# Mutating a minibinder against a Rieske domain protein

The target was a Rieske domain-containing protein from Betaproteobacteria.

Target sequence: MSDLPPPQHWFDVPGAPAPGTLLGLRDTLVDGAACMHTVQTFKLLLLRSGPEVKAYVNRCAHFGVPLAEKQQHLIYTPHTSVSCNVHYAQYRWSDGLCTSGDCEGESLLPIPLEVDAQGHIRIAQDAPTP

Starting binder, a helical minibinder of 75 residues: SLTTVRAVRRYIRENFPRFWREYEQGLYPGVVPSHLDDFAQNIAWKLRKTPPAERRAKLRRMVREFVEYIELLRQ

A model of the two together, with the target as the first chain:
């Protein structure tokens, strides 16, 4: 067990997918929804607001565990915030900044995305390689 | 030292031995072994940023909260 710091970037997380990895189709995401998604062992959140999709590693800044264990337990306010189940810390939709609770000032790890004309959501091609 | 993953794990084992044993036995469905490791890594990092006089109290509080959260998932 290493005493290294926790992951500082999405690509530092074990199992982080390569740039260009397909994550899904925008049209399968309900507008204003925050969805839990997994690529093999890599857990992430997809947040849709209109044509825009944002992604964050599903890892709270407080305990380093997923914000929720099941999709139906994930707490969020459409377009505004997602919350951790443990202490209900709120993370701003737009950039993942924790705005309340013990993790205030810390952030979810953002995953850069590209959405093509057909609505394919991919990790940005120019993102750092794991 | 209270600021290492090993120290956090030892604290949990010593102060929550039933939880530790049940966790090792896989009795928390849906909770993967890495949750404990992720927690320990995060806490050790936060403690290194915490003034030394406050570290033991913060460790105690955060570990209690984590144990309580994981135990609720068993339900």
């Amino acid at each position: 067990m290493s005493d290294l710091p926790p992951p500082q970037h999405w690509f530092d997380v074990p199992g982080a997918p390569a740039p260009g990895t397909l994550l899904g189709l925008r049209d399968t995401l309900v507008d204003g929804a925050a969805c839990m998604h997994t690529v093999q062992t890599f857990k992430l959140l997809l947040l849709r607001s209109g044509p825009e999709v944002k992604a964050y590693v599903n890892r709270c800044a407080h305990f380093g565990v997923p914000l929720a264990e099941k999709q139906q337990h994930l707490i969020y306010t459409p377009h505004t915030s997602v919350s951790c189940n443990v202490h209900y810390a709120q993370y701003r939709w737009s950039d993942g900044l924790c705005t309340s609770g013990d993790c205030e000032g810390e952030s979810l790890l953002p995953i850069p995305l590209e959405v093509d004309a057909q609505g394919h959501i991919r990790i940005a091609q120019d993102a750092p390689t794991p | 030292s209270l600021t290492t993953v090993r120290a956090v794990r030892r604290y949990i084992r010593e102060n929550f031995p039933r939880f530790w044993r049940e966790y090792e036995q896989g009795l928390y469905p849906g909770v993967v072994p890495s949750h404990l490791d992720d927690f320990a890594q995060n806490i050790a990092w936060k403690l290194r940023k915490t003034p030394p006089a406050e570290r033991r109290a913060k460790l105690r509080r955060m570990v209690r909260e984590f144990v309580e959260y994981i135990e609720l998932l068993r339900q």

The site consisted mostly of target loops: the proline-rich N-terminus, the stretch from Arg59 to Glu69, and patches around His87 and Asp102. The binder met them mainly with helices 3 and 4. All structures were computed and every binding outcome was inferred from them; nothing was measured.

## Helix 3 and the neighbouring face of helix 4

The D37V variant of the binder was predicted to keep about the same affinity. Binder Asp37, on helix 3, only grazed target Met1, and valine found no lasting partner. A position so little involved could apparently trade charge for a hydrophobic group. The starting design remained the running best.

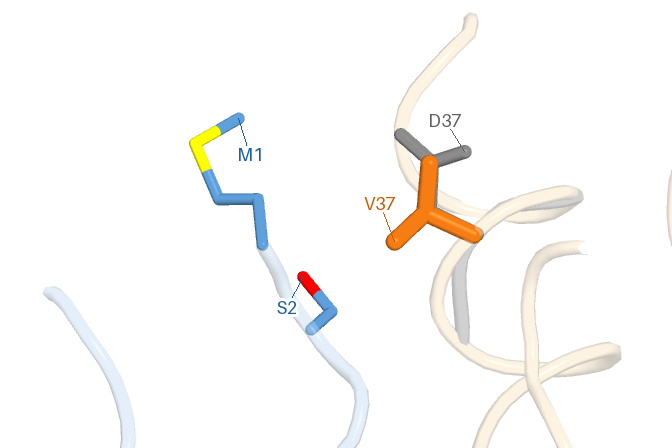
D37V near target Met1 and Ser2, with the old side chain gray, the new one orange and target residues blue. The close-ups each come from a single predicted structure, whose polar contacts are dashed; the text goes by what most predictions agree on, which may be fewer bonds.

Following K46R, the modelled complex showed essentially unchanged binding. On helix 3, binder Lys46 hydrogen-bonded to the target's Ala61 backbone, lay against its His62 and formed a salt bridge with its Glu106. Arginine, also long and positive, preserved all this and added a bond to the target His62 backbone, while binder Gln41 lost its packing against target Pro5. The mutation was not kept.

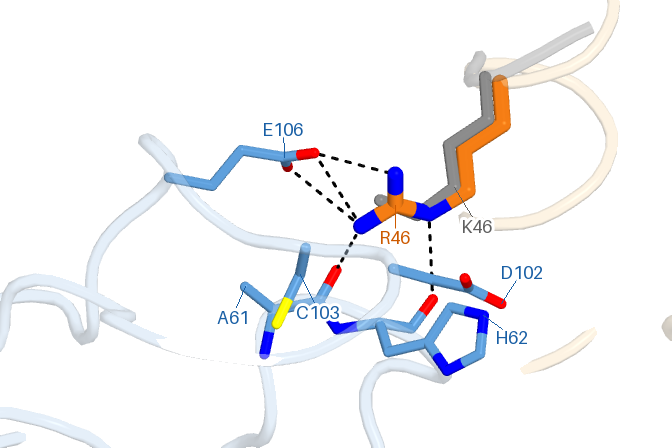
K46R with target Ala61, His62 and Glu106.

Next came K46R/Y69V, which worsened predicted binding and was dropped. Binder Tyr69, on helix 4, had rested against target Asn85 and Val86, but the mutant could not be placed reliably on the target. Since K46R alone was neutral, the likelier cause was replacing the long aromatic side chain with a short valine.

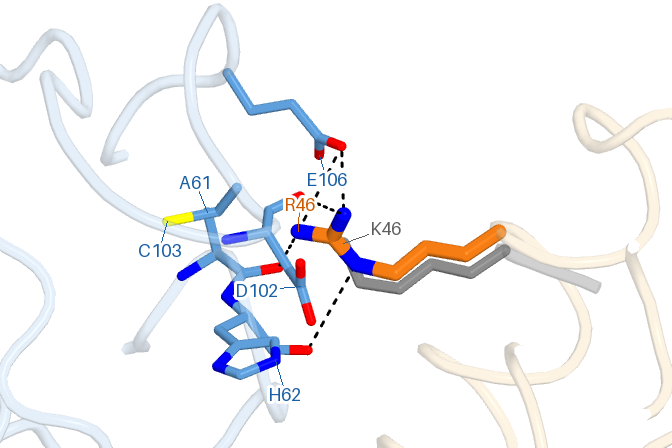
The K46R mutation of K46R/Y69V, with target Ala61, His62 and Glu106.

As a result of Y69E, predicted affinity toward the target was reduced, and the starting design stayed in place. Again no dependable binding geometry emerged. Neither valine nor glutamate offers a broad ring to lay against target Asn85 and Val86, which may explain both results.

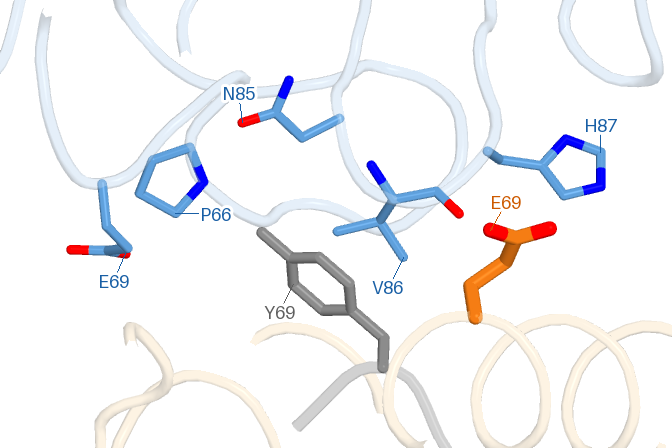
Y69E among target Glu69, Asn85, Val86 and His87.

M62Y appeared beneficial to computed binding and became the running best. Binder Met62, on helix 4, had touched target Phe63; tyrosine held that contact and also reached target His62. A flat, rigid ring plausibly suited these neighbouring aromatic side chains better than flexible methionine did.

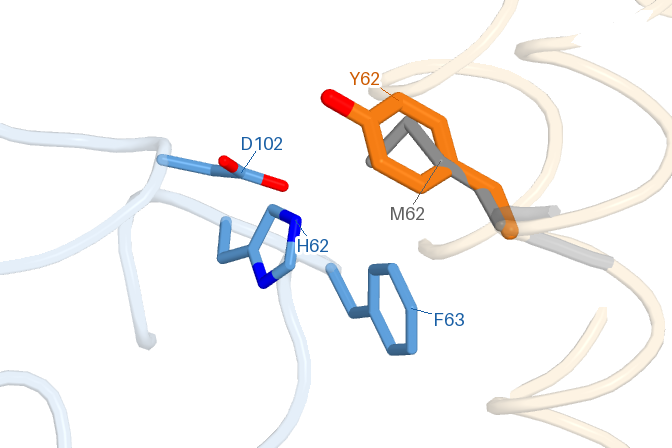
M62Y beside target His62, Phe63 and Asp102.

## The target's N-terminal prolines

The Q41F variant, built on M62Y, lost much of its predicted affinity and was discarded. On helix 3, binder Gln41 had hydrogen-bonded to the target backbone at Leu4 and Pro5 while lying against target Pro5 and Pro6. The mutant's placement was uncertain. Aromatic rings often pair well with proline, but a phenylalanine side chain cannot replace the amide's hydrogen bonds, a likely source of the loss.

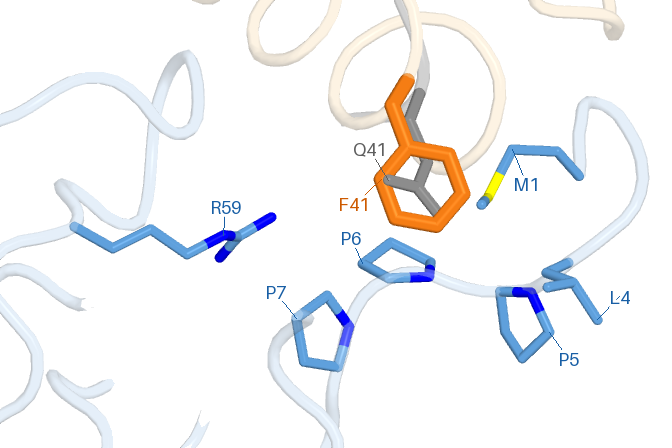
Q41F with target Leu4, Pro5 and Pro6.

Following Q41F/Y62N, the complex showed severely impaired binding in the prediction, and M62Y remained the running best. Besides removing the binder's Gln41 amide, this design took away the ring that had covered target His62 and Phe63. No trustworthy arrangement resulted. Q41F alone had already been very damaging, so the effect of Y62N could not be separated.

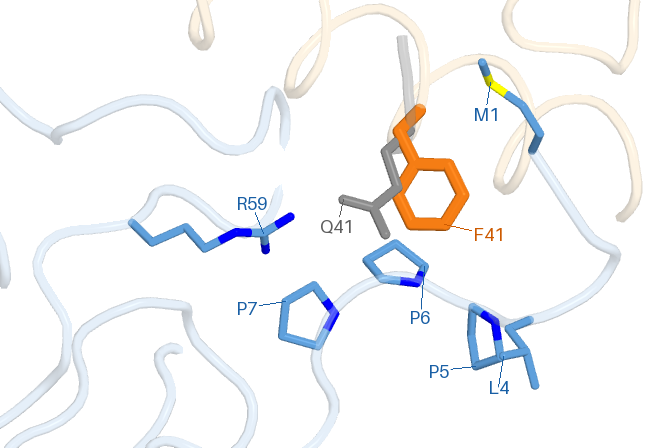
The Q41F mutation of Q41F/Y62N, with target Leu4, Pro5 and Pro6.

Consider W45A, which left modelled binding about where it was. Binder Trp45, on helix 3, had spanned target Pro5 and Pro6, whereas alanine reached only Pro6. A new salt bridge between binder Asp38 and target Arg59 may have compensated, or the large ring may have contributed less than its size suggested. Tryptophan was retained.

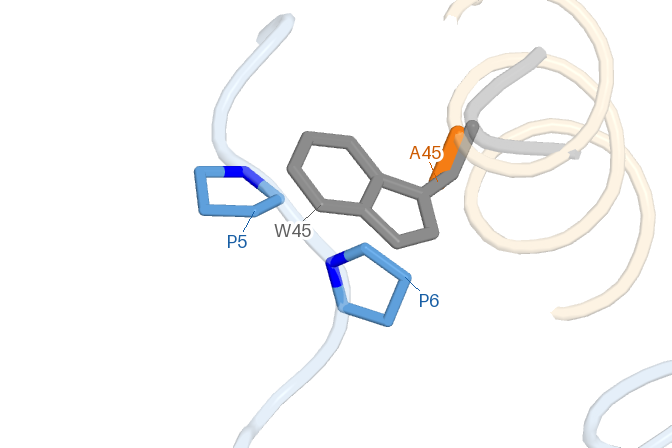
W45A against target Pro5 and Pro6.

## Around the target's central loop

As a result of D38E/E65H, predicted affinity fell sharply, and the pair was rejected. At binder position 38 on helix 3, glutamate merely brushed target Phe63 and Gly64, as aspartate had. On helix 4, binder His65 still lay against target Phe63 and His87 but lacked Glu65's hydrogen bond to His87.

Elsewhere, binder Tyr62 gained packing and a backbone hydrogen bond at target Asp102, and binder Tyr69 replaced binder His35 in bonding to target Glu69. Binder Gln41 and Phe66 came away from target Pro6 and Phe63, respectively. With changes so widespread, neither mutation could be singled out.

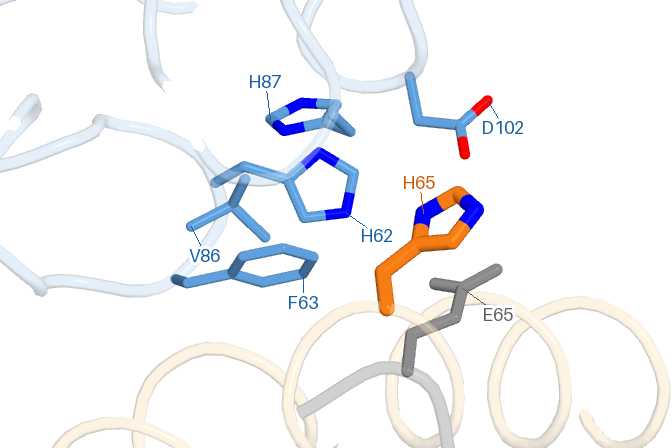
The E65H mutation of D38E/E65H, with target Phe63, His87 and Asp102.

F39Y appeared highly detrimental to predicted binding and was not carried forward. Binder Phe39, on helix 3, had packed against target Phe63, and their backbones shared a hydrogen bond. The mutant had no well-defined position on the target. Tyrosine adds only a hydroxyl, so this spot may have lacked room or a partner for a polar group.

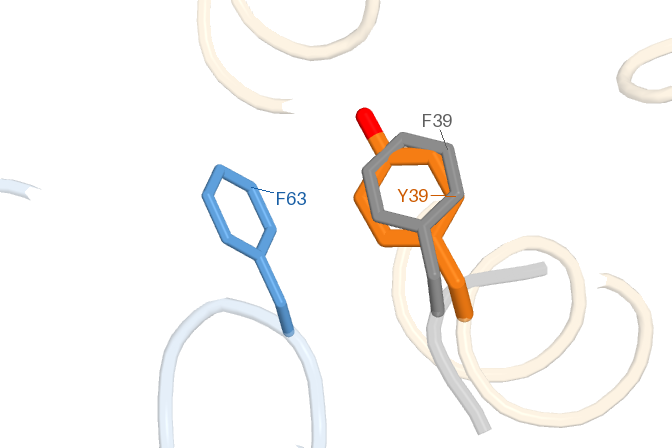
F39Y beside target Phe63.

Evaluated F39M/K46E. Predicted verdict: a large loss, with no credible bound arrangement and no change of running best. Methionine removed the binder's ring beside target Phe63, while glutamate put a negative charge where binder Lys46 had paired with target Glu106. Poorer packing, charge repulsion or both could have been responsible.

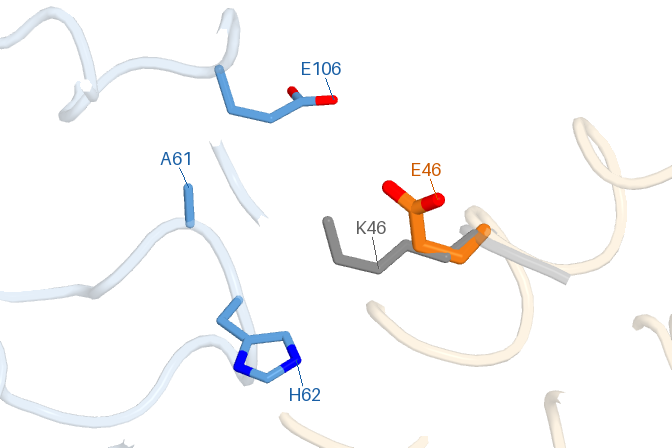
The K46E mutation of F39M/K46E, with target Ala61, His62 and Glu106.

The R6K/I43A variant lost affinity in the model and was set aside. Binder Arg6, on helix 1, had skimmed target Asp3, and binder Ile43, on helix 3, had leaned on target Phe63. Neither replacement held a consistent contact, and target His62 gained packing from binder Asn42 while losing it from binder Tyr62. Shortening Ile43 was a plausible cause, although it was not tested alone.

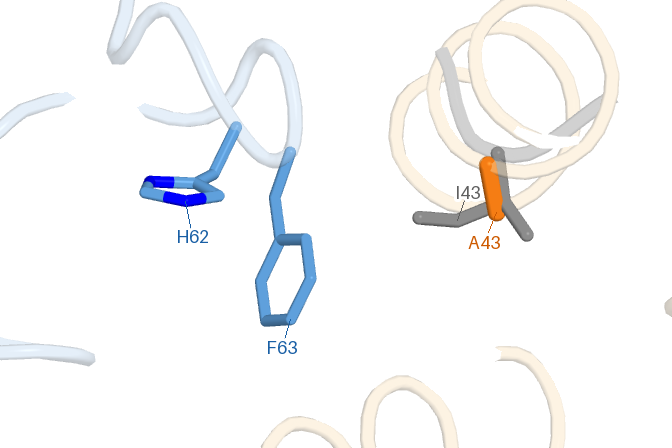
The I43A mutation of R6K/I43A, with target His62 and Phe63.

## Along helix 3

Following Q41K, the complex showed weaker computed binding, so glutamine stayed. Lysine still lay along target Pro5 and Pro6, but the hydrogen bonds to the target's Leu4 and Pro5 backbone were gone. Together with Q41F, this suggested that covering the prolines was not enough and that the position needed a well-placed amide.

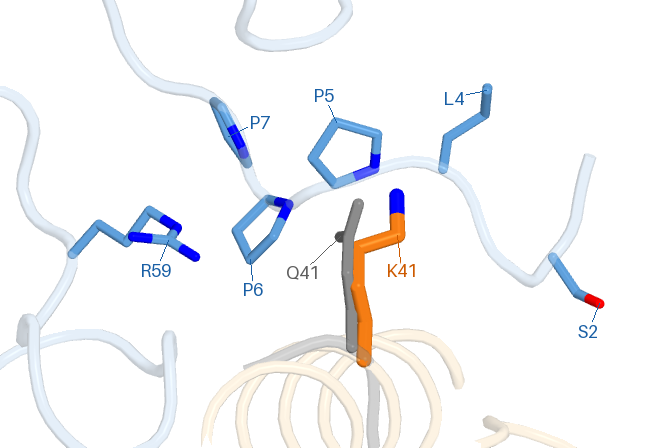
Q41K with target Leu4, Pro5, Pro6 and Arg59.

Next was I43F, which worsened predicted binding and was not kept. Despite its size, phenylalanine failed to maintain isoleucine's contact with target Phe63. Binder Asn42 gained packing against target Gly64, and binder Glu65 came close to the likewise negative target Asp102. Both a smaller and a larger residue had now lost the contact at position 43, suggesting that shape mattered as well as hydrophobicity.

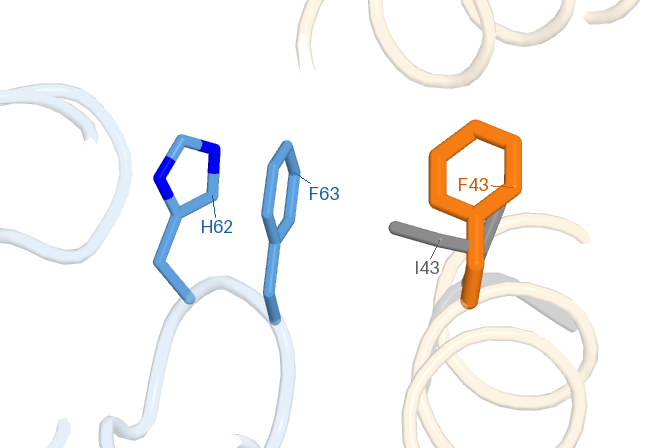
I43F near target His62 and Phe63.

As a result of V31K/H35Y, predicted affinity was gained, and both helix 3 mutations joined M62Y in the running best. Binder Val31 had made no persistent contact, whereas the longer, positive lysine formed a salt bridge with target Glu69. Binder Tyr35 reproduced histidine's packing against target Val65, Pro66 and Glu69, and its hydrogen bond to Glu69. The new charge pair and the larger ring could each have helped, but neither was tried separately.

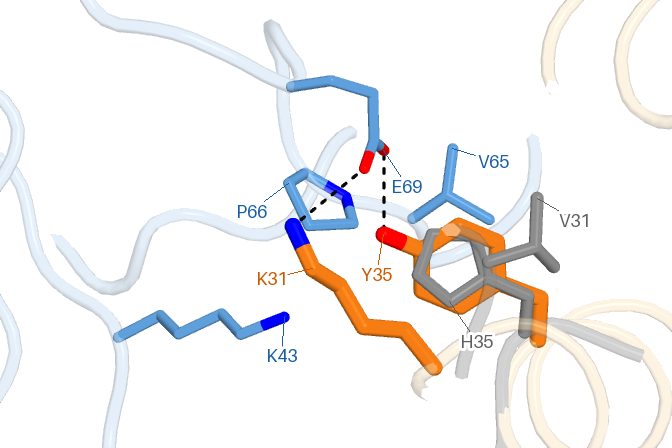
V31K/H35Y with target Val65, Pro66 and Glu69.

## From target Phe63 to Glu69

F66L appeared detrimental to modelled binding and was dropped. On helix 4, binder Leu66 still touched target Phe63, as phenylalanine had, but binder Tyr35 no longer packed against target Glu69. An aromatic partner may have fitted target Phe63 more closely, or better supported the neighbouring helix.

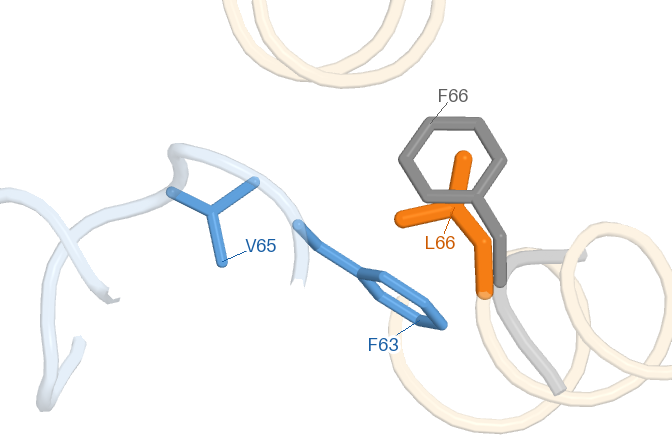
F66L beside target Phe63 and Val65.

Evaluated D38S. Predicted verdict: a gain, carried into the running best. Binder Asp38 by now packed against target Gly64, and serine did the same, while binder Tyr69 gained a hydrogen bond to target Glu69. The local contacts alone did not explain the improvement. A small neutral side chain may have been easier to seat against the loop than a carboxylate, which is costly to strip of water.

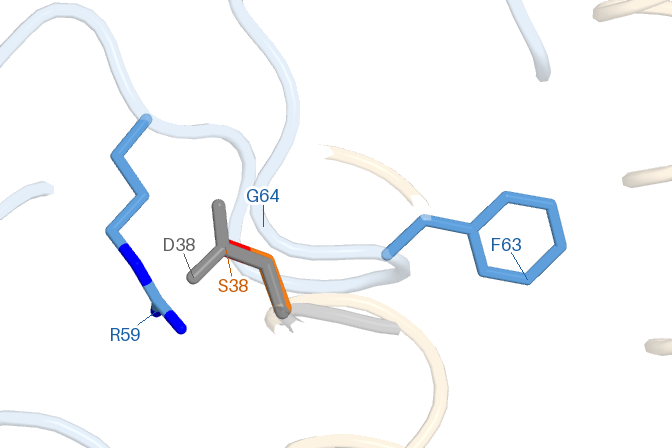
D38S with target Arg59, Phe63 and Gly64.

The F39Y variant of this updated binder suffered a large loss of predicted affinity and was rejected. This time the contacts could be read: tyrosine still lay against target Phe63, but the hydrogen bond between their backbones was missing. Binder Tyr69 lost its bond to target Glu69 and settled against target Asn85, and binder Val5 gained packing on target Asp3. Accommodating the hydroxyl may have pushed the backbones out of alignment.

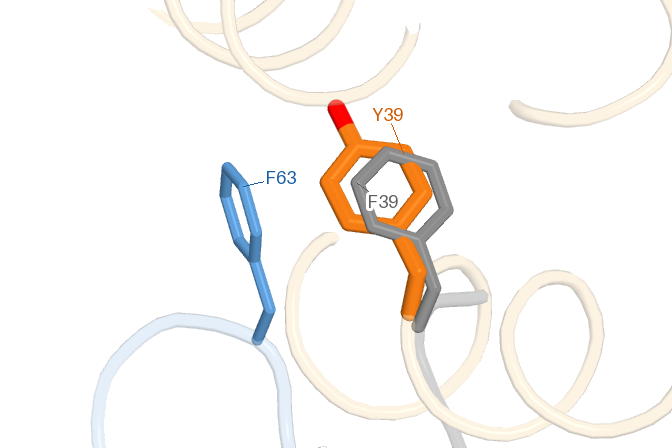
F39Y in the updated binder, beside target Phe63.

Following L73D, the complex showed greatly impaired predicted binding, and leucine was retained. Binder Leu73, on helix 4, had rested against target Glu69, which aspartate hardly reached. Hydrogen bonds from binder Tyr69 to target Glu69 and from binder Arg48 to the target Asp3 backbone also disappeared. Placing an acid near a glutamate probably added repulsion to the loss of packing.

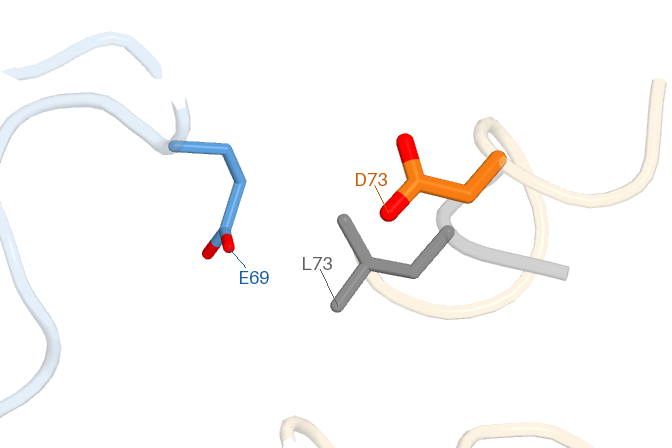
L73D near target Glu69.

## The whole interface

The best design overall was V31K/H35Y/D38S/M62Y. It was predicted to bind far better than the starting design, and its interface was modelled with confidence.

Final sequence: SLTTVRAVRRYIRENFPRFWREYEQGLYPGKVPSYLDSFAQNIAWKLRKTPPAERRAKLRRYVREFVEYIELLRQ

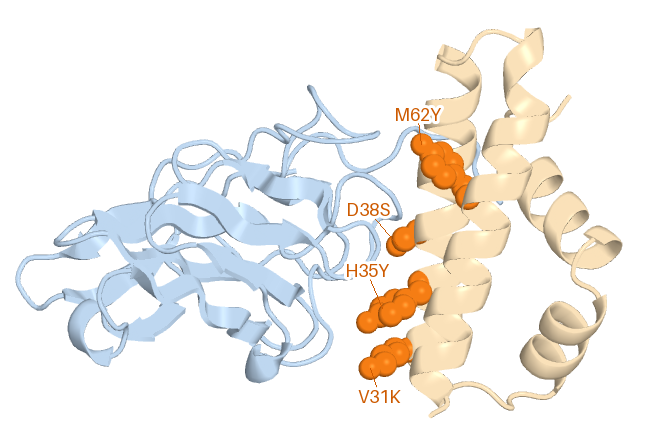
The final complex, with the target pale blue, the binder pale orange and the V31K/H35Y/D38S/M62Y side chains as orange spheres.

The predictions favored a closely fitted, largely aromatic surface around target Phe63. On the binder, that meant Phe39 with its backbone hydrogen bond, branched Ile43, and the rings of Tyr62 and Phe66, with small, neutral Ser38 against target Gly64.

Around that centre they favored specific polar contacts, notably the binder's Gln41 amide against the target's N-terminal backbone. Lysine or arginine served at binder position 46, opposite target Glu106. Binder Glu65 bonded to target His87, though it was never mutated alone. Near target Glu69, the preferred binder residues were Lys31 and Tyr35, introduced as a pair, along with aromatic Tyr69 and nonpolar Leu73. Binder positions 37 and 45 tolerated the replacements tried.

The predictions argued against adding a hydroxyl at binder position 39, giving up the amide at 41, resizing 43, removing the rings at 66 or 69, and placing acids at 69 or 73.